# Fitting a helix to a HEAT repeat surface

A tryptophan, with acidic and basic side chains for neighbours, was the landmark of this mostly helical site. It belonged to our target, a HEAT repeat domain-containing protein from Halonotius pteroides, and across it lay a minibinder of 76 residues. Every structure and binding outcome I describe was computed, not measured.

The target sequence: MLDDNVVDEVRLNATAALGRTVSEDPSVGVDMIDELVTLFEAEHTKLRNNAIGLIADVAAVHTNVVEPYVDDIAPLLETDDAYTRINASGALSRVAEDFSAAVEPLAPALIELLNNDDQIVRENACWRLGYLSAEDATARLEECAIDDEEPDVRSTASWDLTQIRR

The starting binder: PSKEIVEAFLKIYGEMQAEIASLKAQIDAVEASPDDDPATEQRLFNLREARHWAKFDARRLRLFYIYNFVLPDLQQ

Predicted starting complex, target first:
């Protein structure tokens, strides 16, 4: 009963509470960012998921702190875990807004997010590809603007195309 | 998942859904009285992006809950 699952659940509750604290005062996450990045390689999926979730929360407010870790975050876009993928995409999207040069090499990975099963991830990819002015994305965005099943994805892709063509 | 965790999730998720709905209402209000003022266009853009991030974060919370509390219980 008091085994590894119980200890991990306590850690998850503590990590969730820390995430709320980071949202209210993100400087807490700044001091811990190196430790959180080491958890990306953890065998325990829940610890990895929560580490990238906290980093996504830090990126929303302190984008500059997360920018140096773009290369550590990018591989997480290709994991099997939907929670890890959405947090990685969110962190990179926040960095792309202020530090587009650091994220521009990842444009091919962001373009692949246009195929994601989750419409929120696809919409986010559209928002970020528009900010990057990723010319390679034009054909894929044209397809999304016409064919995506979700109205918000279609409208965001259409807006992207007007921004890229300027 | 424990009763406390379920109640915390539902409370936070409900607050996120209320924010998403509030932003939608603000967008609808701006669109119902259109003008050509650049400040209005910037406000609409900001509201749409804020709503996108609110939806994105709500999805993140739901996936957090599923992966950390629901799926482990079903497998054990």
């Amino acid at each position: 009963m008091l085994d590894d699952n119980v200890v991990d659940e306590v850690r998850l509750n503590a990590t969730a509470a820390l995430g709320r604290t980071v949202s209210e005062d993100p400087s807490v996450g700044v001091d811990m960012i190196d430790e959180l990045v080491t958890l990306f390689e953890a065998e325990h999926t829940k610890l990895r998921n929560n580490a990238i979730g906290l980093i996504a929360d830090v990126a929303a407010v302190h984008t500059n702190v997360v920018e140096p870790y773009v290369d550590d975050i990018a591989p997480l876009l290709e994991t099997d875990d939907a929670y890890t993928r959405i947090n990685a995409s969110g962190a990179l999207s926040r960095v792309a807004e202020d530090f587009s040069a650091a994220v521009e090499p990842l444009a091919p990975a962001l373009i692949e997010l246009l195929n994601n099963d989750d419409q929120i991830v696809r919409e986010n990819a559209c928002w970020r590809l528009g900010y990057l002015s990723a010319e390679d994305a034009t054909a894929r965005l044209e397809e999304c603007a016409i064919d995506d099943e979700e109205p918000d994805v279609r409208s965001t892709a259409s807006w992207d195309l007007t921004q890229i063509r300027r | 998942p424990s009763k406390e965790i379920v109640e915390a999730f539902l409370k936070i998720y409900g607050e996120m859904q209320a924010e998403i709905a509030s932003l939608k209402a603000q967008i609808d209000a701006v669109e119902a009285s259109p003008d050509d003022d650049p400040a209005t266009e910037q406000r609409l853009f900001n509201l749409r992006e804020a709503r996108h991030w609110a939806k994105f974060d709500a999805r993140r919370l739901r996936l957090f809950y599923i992966y950390n509390f629901v799926l482990p219980d079903l497998q054990q």

The binder's second helix ran from that tryptophan, target W127, past target I120 and I86 to target Y83. A script chose the substitutions, and each mutant was built on and compared with the current lead, the best design up to that point.

## The middle of the second helix

The first mutant was F56N. Binder F56 rested against target I86, G90, I120 and N124. In this variant, predicted recognition of the target was far poorer, and no reliable bound arrangement emerged. The starting design probably depended on nonpolar packing here, which a small amide could not supply.

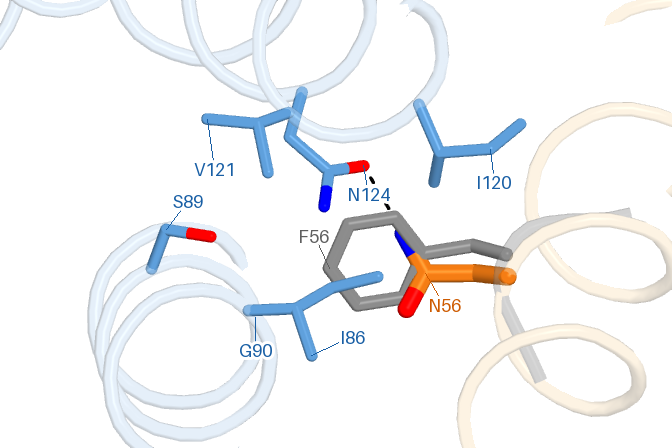
F56N near target I86, G90, I120 and N124, with the old side chain gray, the new one orange and target residues blue. Each close-up shows one of several predicted models, with close polar atoms joined by dashes; the text counts only contacts that most of the models share.

F56L exchanged the same ring, with the same neighbours, for a branched side chain. Against the current lead, it was predicted to leave binding about the same, and it was not kept. Leucine still reached target I86, I120 and N124, though not G90, suggesting that aromaticity itself was dispensable.

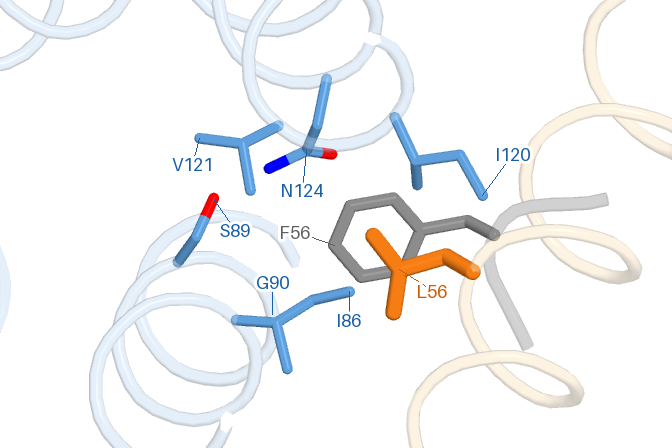
F56L among target I86, G90, I120 and N124.

F56M offered that patch a methionine instead. Once it was made, the modelled interaction was undermined. Methionine touched the same target residues as leucine, so those contacts did not explain the difference, although a more flexible chain may have cost more to hold in place.

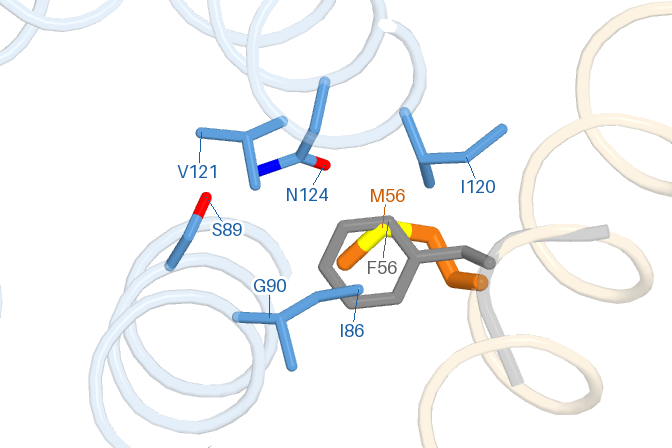
F56M beside target I86, I120 and N124.

Next came R60Q, one helical turn along. Binder R60 formed a salt bridge with target D57, leaned on target I86, and hydrogen-bonded to the target's N87 and G53 backbone. Introducing glutamine sharply lowered predicted affinity, and the binder could not be placed with confidence. A shorter, neutral side chain presumably could not sustain that polar network.

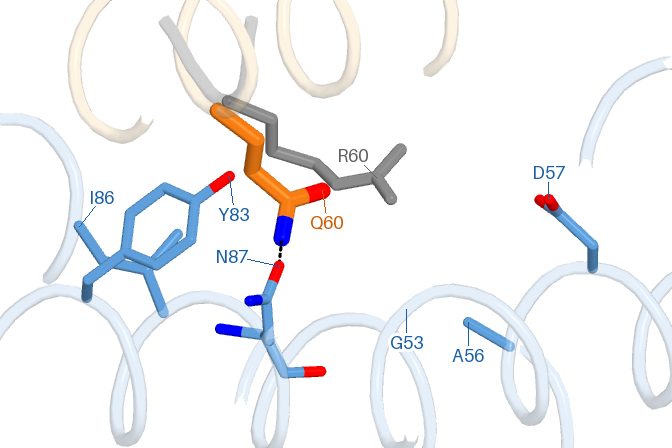
R60Q with target G53, D57, I86 and N87.

## Along the binding face

R51Y replaced a binder arginine that was paired with target D152. In this mutant, computed recognition was essentially intact. Tyrosine only grazed D152, and binder E49 lost its hydrogen bond to target Y131. The salt bridge apparently contributed little on balance, and the starting design remained the current lead.

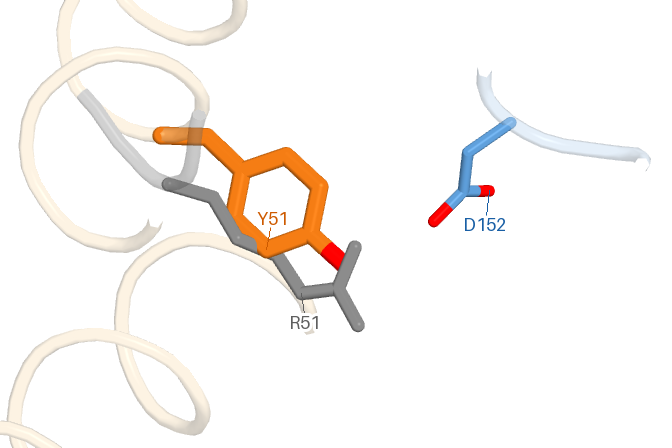
R51Y next to target D152.

F56E/R59Y/N68F changed the central phenylalanine together with binder R59, which paired with target D118 and lay along I86 and I120, and binder N68, which touched target K46. The combination was predicted to make a far poorer binder, with no dependable docking. Putting a carboxylate against isoleucines and removing a salt bridge were both plausible costs, but they could not be separated.

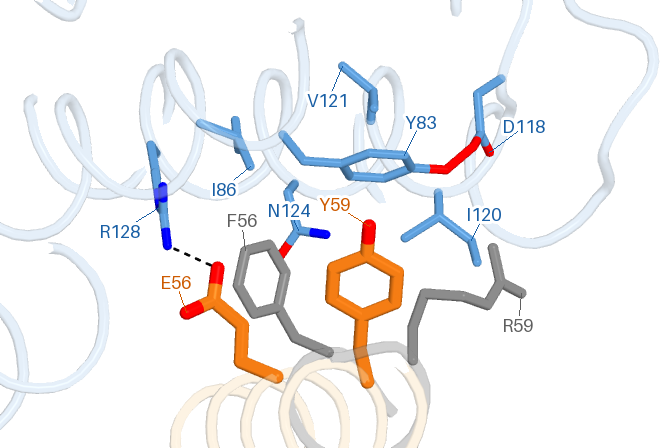
R59Y and F56E near target I86, D118, I120 and N124.

F45Y/F56R/R60Q altered binder F45, which sat against target W127 and W159, plus binder F56 and R60, both beside target I86. With these substitutions, the modelled interaction was severely weakened and its geometry uncertain. R60Q had done comparable damage alone, so the result said little about the other two.

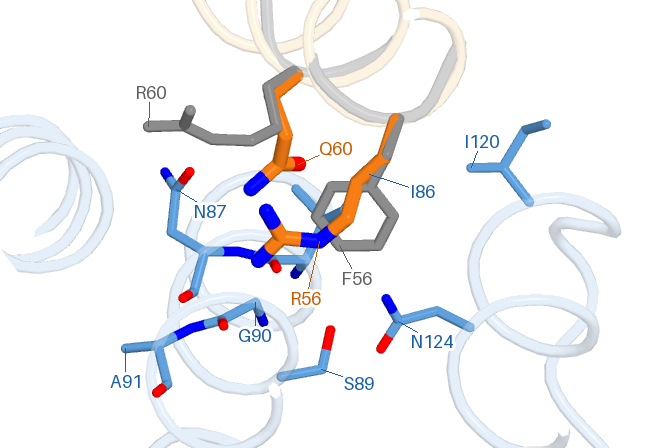
F56R and R60Q, laid onto the earlier design's pose, near target I86, N87, I120 and N124.

## Around the target's tryptophan

E49D/F64L/N68R followed. Binder E49 touched target W127, paired with R128 and hydrogen-bonded to Y131, while sitting close to the like charge of target E97. Binder F64 and N68 met target Y83 and K46, respectively. Introducing the three substitutions lowered predicted affinity.

Aspartate kept the salt bridge and remained near target E97, leucine touched target N13 and Y83, and arginine hydrogen-bonded to target N50. Meanwhile, binder H52 let go of target N124, and binder R51 of target D152. Those losses may have mattered, but no single substitution could be blamed.

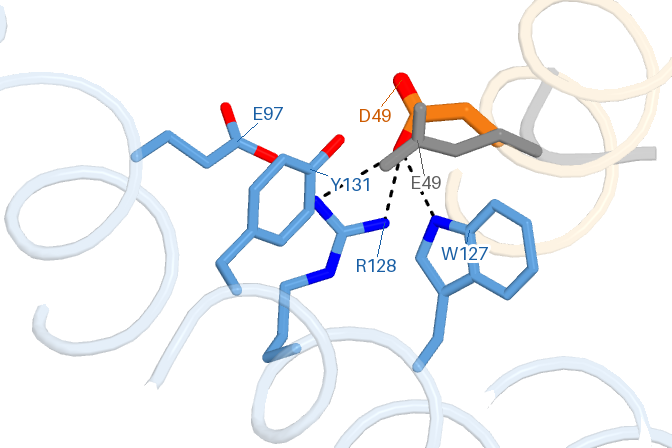
E49D among target E97, W127, R128 and Y131.

E49H changed only that glutamate, the neighbour of target E97 and R128. In this variant, predicted recognition was better, and it became the current lead. Histidine stayed against target W127 and hydrogen-bonded to E97, giving up the links to R128 and Y131. I infer that replacing a repulsion with a hydrogen bond was worth more than the lost salt bridge. A charged residue had to be judged by all its neighbours.

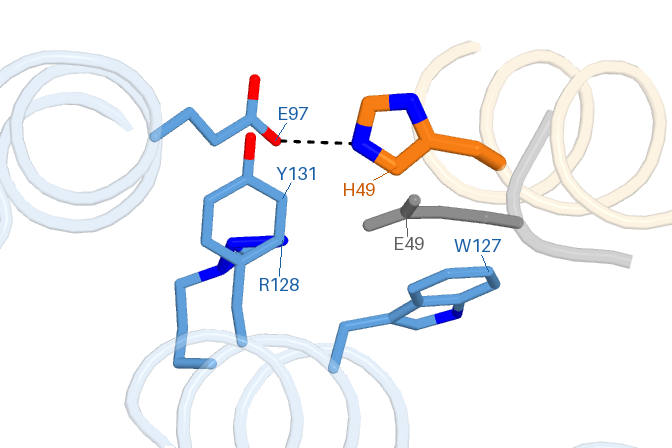
E49H with target E97, W127, R128 and Y131.

## The central patch and its neighbours

With H49 carried forward, the next mutant was H52Y/F56N/Y67M. Binder H52 hydrogen-bonded to target E123 and N124 and touched W127. Binder F56 covered the target's isoleucine patch, and binder Y67 lay on target D81, A82 and Y83. Against the current lead, this was predicted to be a much poorer binder, and no convincing complex formed. Disturbing the middle and end of the helix together may have removed too much support.

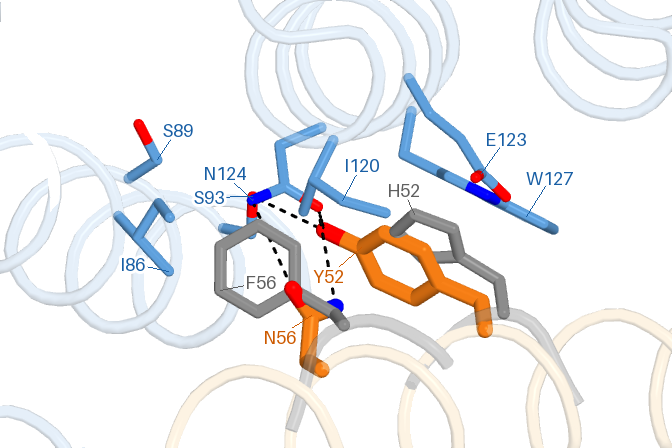
H52Y and F56N near target I86, I120, E123, N124 and W127.

F56N was then made alone on this lead, where the ring touched target I86, S89, G90, I120 and N124. Once it was in place, the computed interaction was weakened. Asparagine merely brushed I86, G90 and N124. Binder F45 and R48 also came away from target W127, suggesting that in this background the ring helped seat the helix.

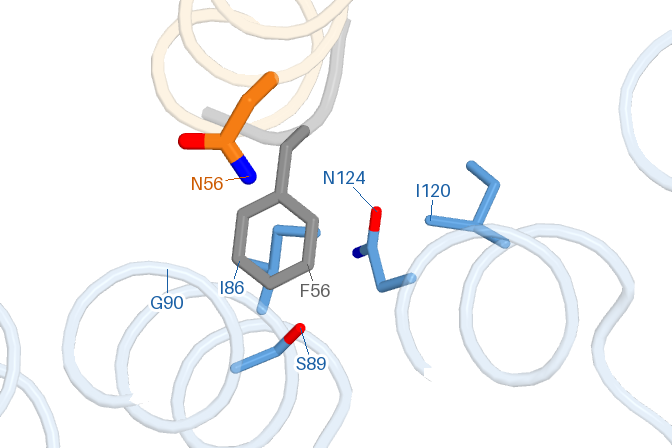
F56N beside target I86, S89, G90, I120 and N124.

## The target's amino-terminal edge

I12L lay on the binder's first helix, where isoleucine contacted target V10 and R11. Introducing it kept predicted affinity about level, and it was not adopted. Leucine made only glancing contact with target A14, so this edge probably carried little of the interaction.

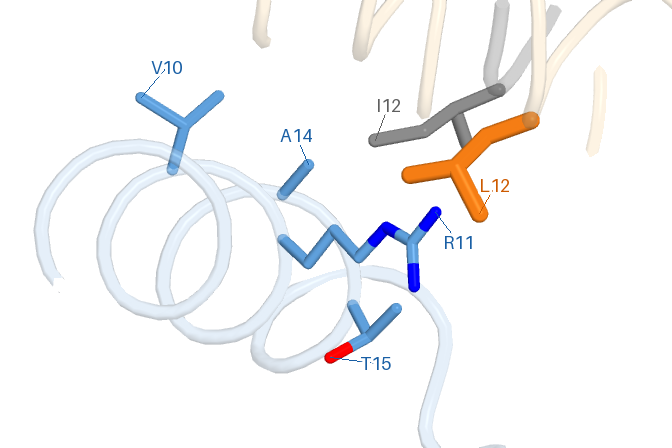
I12L near target V10, R11, A14 and T15.

F64Y added a hydroxyl to a binder ring that now touched target E9, V10 and Y83. In this mutant, modelled recognition was about the same, and the current lead stood. Tyrosine met target N13 and still rested on Y83, which may have been all the position needed.

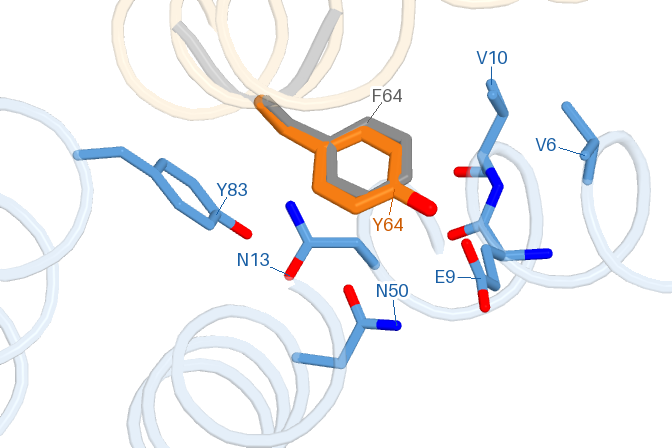
F64Y with target E9, V10, N13 and Y83.

## From the tryptophans to the isoleucines

F45Y/H52I/Q75N changed the binder's ring on target W127 and W159, its histidine bonded to target E123 and N124, and a loop glutamine with no lasting target contact. Together they were predicted to make a better binder, and all three joined H49 in the current lead.

The binder shifted on the target. Its Y45 kept both tryptophans and added a hydrogen bond to target Y131. Its I52 fitted against target E123, N124 and W127 without histidine's hydrogen bonds, while its N75 skimmed target T45. Binder R48 also reached target W159. The new hydrogen bond or the rearranged packing could have helped, but neither was isolated.

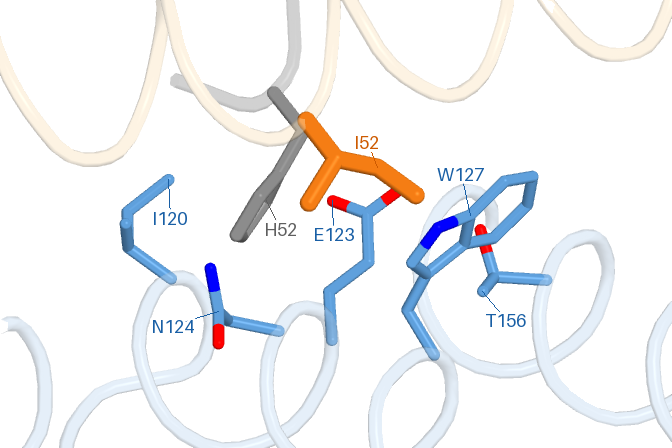
H52I among target E123, N124, W127 and T156.

A8E/F56N/R62E came next. Binder A8 and R62 had no persistent target partners, while binder F56 now touched target I86, G90, I120, V121 and N124. Once these substitutions were made, the predicted interaction was strengthened, and this mutant became the current lead.

Binder N56 touched only target I86, neither glutamate engaged the target steadily, and binder D57 lost a salt bridge to target R94. Although binder L63 gained contact with target A82, the contacts did not explain the improvement. The earlier shift may have reduced reliance on the ring, or the added negative charge may have acted indirectly. Nothing showed that asparagine itself helped.

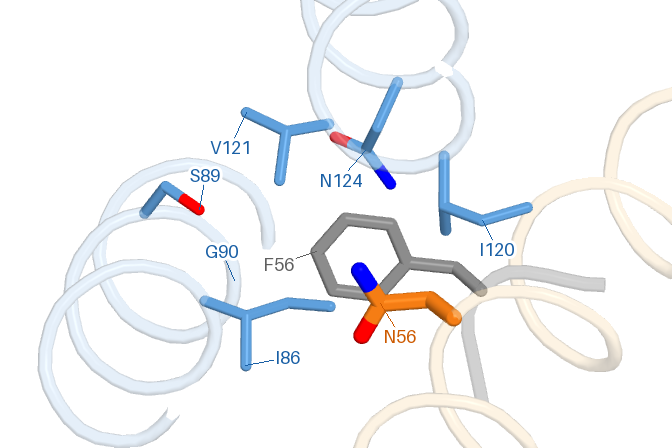
F56N near target I86, G90, I120, V121 and N124.

L44I/R59E/N68W altered binder L44, which lightly touched target W159; binder R59, which paired with target D118 and lay across I86 and I120; and binder N68, whose backbone hydrogen-bonded to target K46. Introducing them greatly lowered predicted affinity, and they were dropped.

The binder moved again. Its I44 settled against target W159, its W68 only grazed target R11 and K46, and its E59 retained just target I120. Reversing the charge beside target D118 was a likely cause, though it was never tested alone.

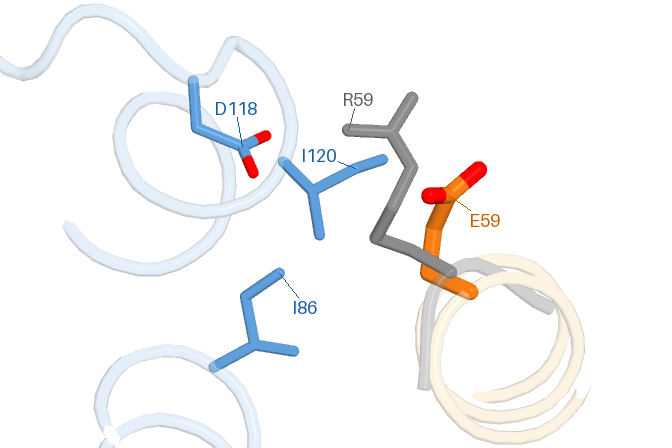
R59E beside target I86, D118 and I120.

## The whole interface

The best design overall carried A8E/F45Y/E49H/H52I/F56N/R62E/Q75N. It was predicted to bind far better than the start, with a confidently modelled interface.

Its sequence: PSKEIVEEFLKIYGEMQAEIASLKAQIDAVEASPDDDPATEQRLYNLRHARIWAKNDARRLELFYIYNFVLPDLNQ

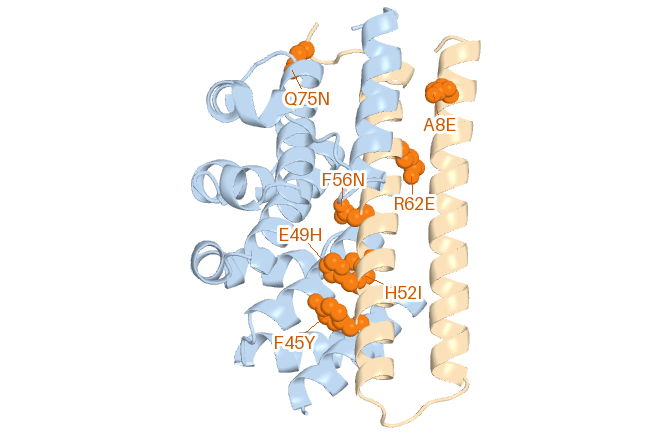
The final complex, with the target pale blue, the binder pale orange and side chains that differ from the start as orange spheres.

So what did this target want? The predictions favored one long binder helix, with an aromatic ring at position 45 against target W127 and W159, and histidine at 49 instead of an acid beside target E97. Tyrosine at 45 and isoleucine at 52 were favored as part of a combination. Binder W53 lay over target G90, S93 and R94, and binder L63, F64 and Y67 gathered around target Y83, although W53 and L63 were never varied.

Binder position 56 depended on context. Phenylalanine or leucine suited the starting design, whereas asparagine was disfavored alone in both backgrounds tested and was accepted only amid other changes. Binder positions 12, 51 and 64 tolerated the single substitutions tried.

Above all, the predicted interface kept long basic side chains facing the target's acids: binder R60 at target D57, binder R59 at target D118, and the unvaried binder K55 at target E123 and D152. The predictions favored keeping arginine at 60, avoiding negative charge beside target E97 and probably D118, and rechecking any loss of nonpolar bulk at 56 in the design where it was to be used.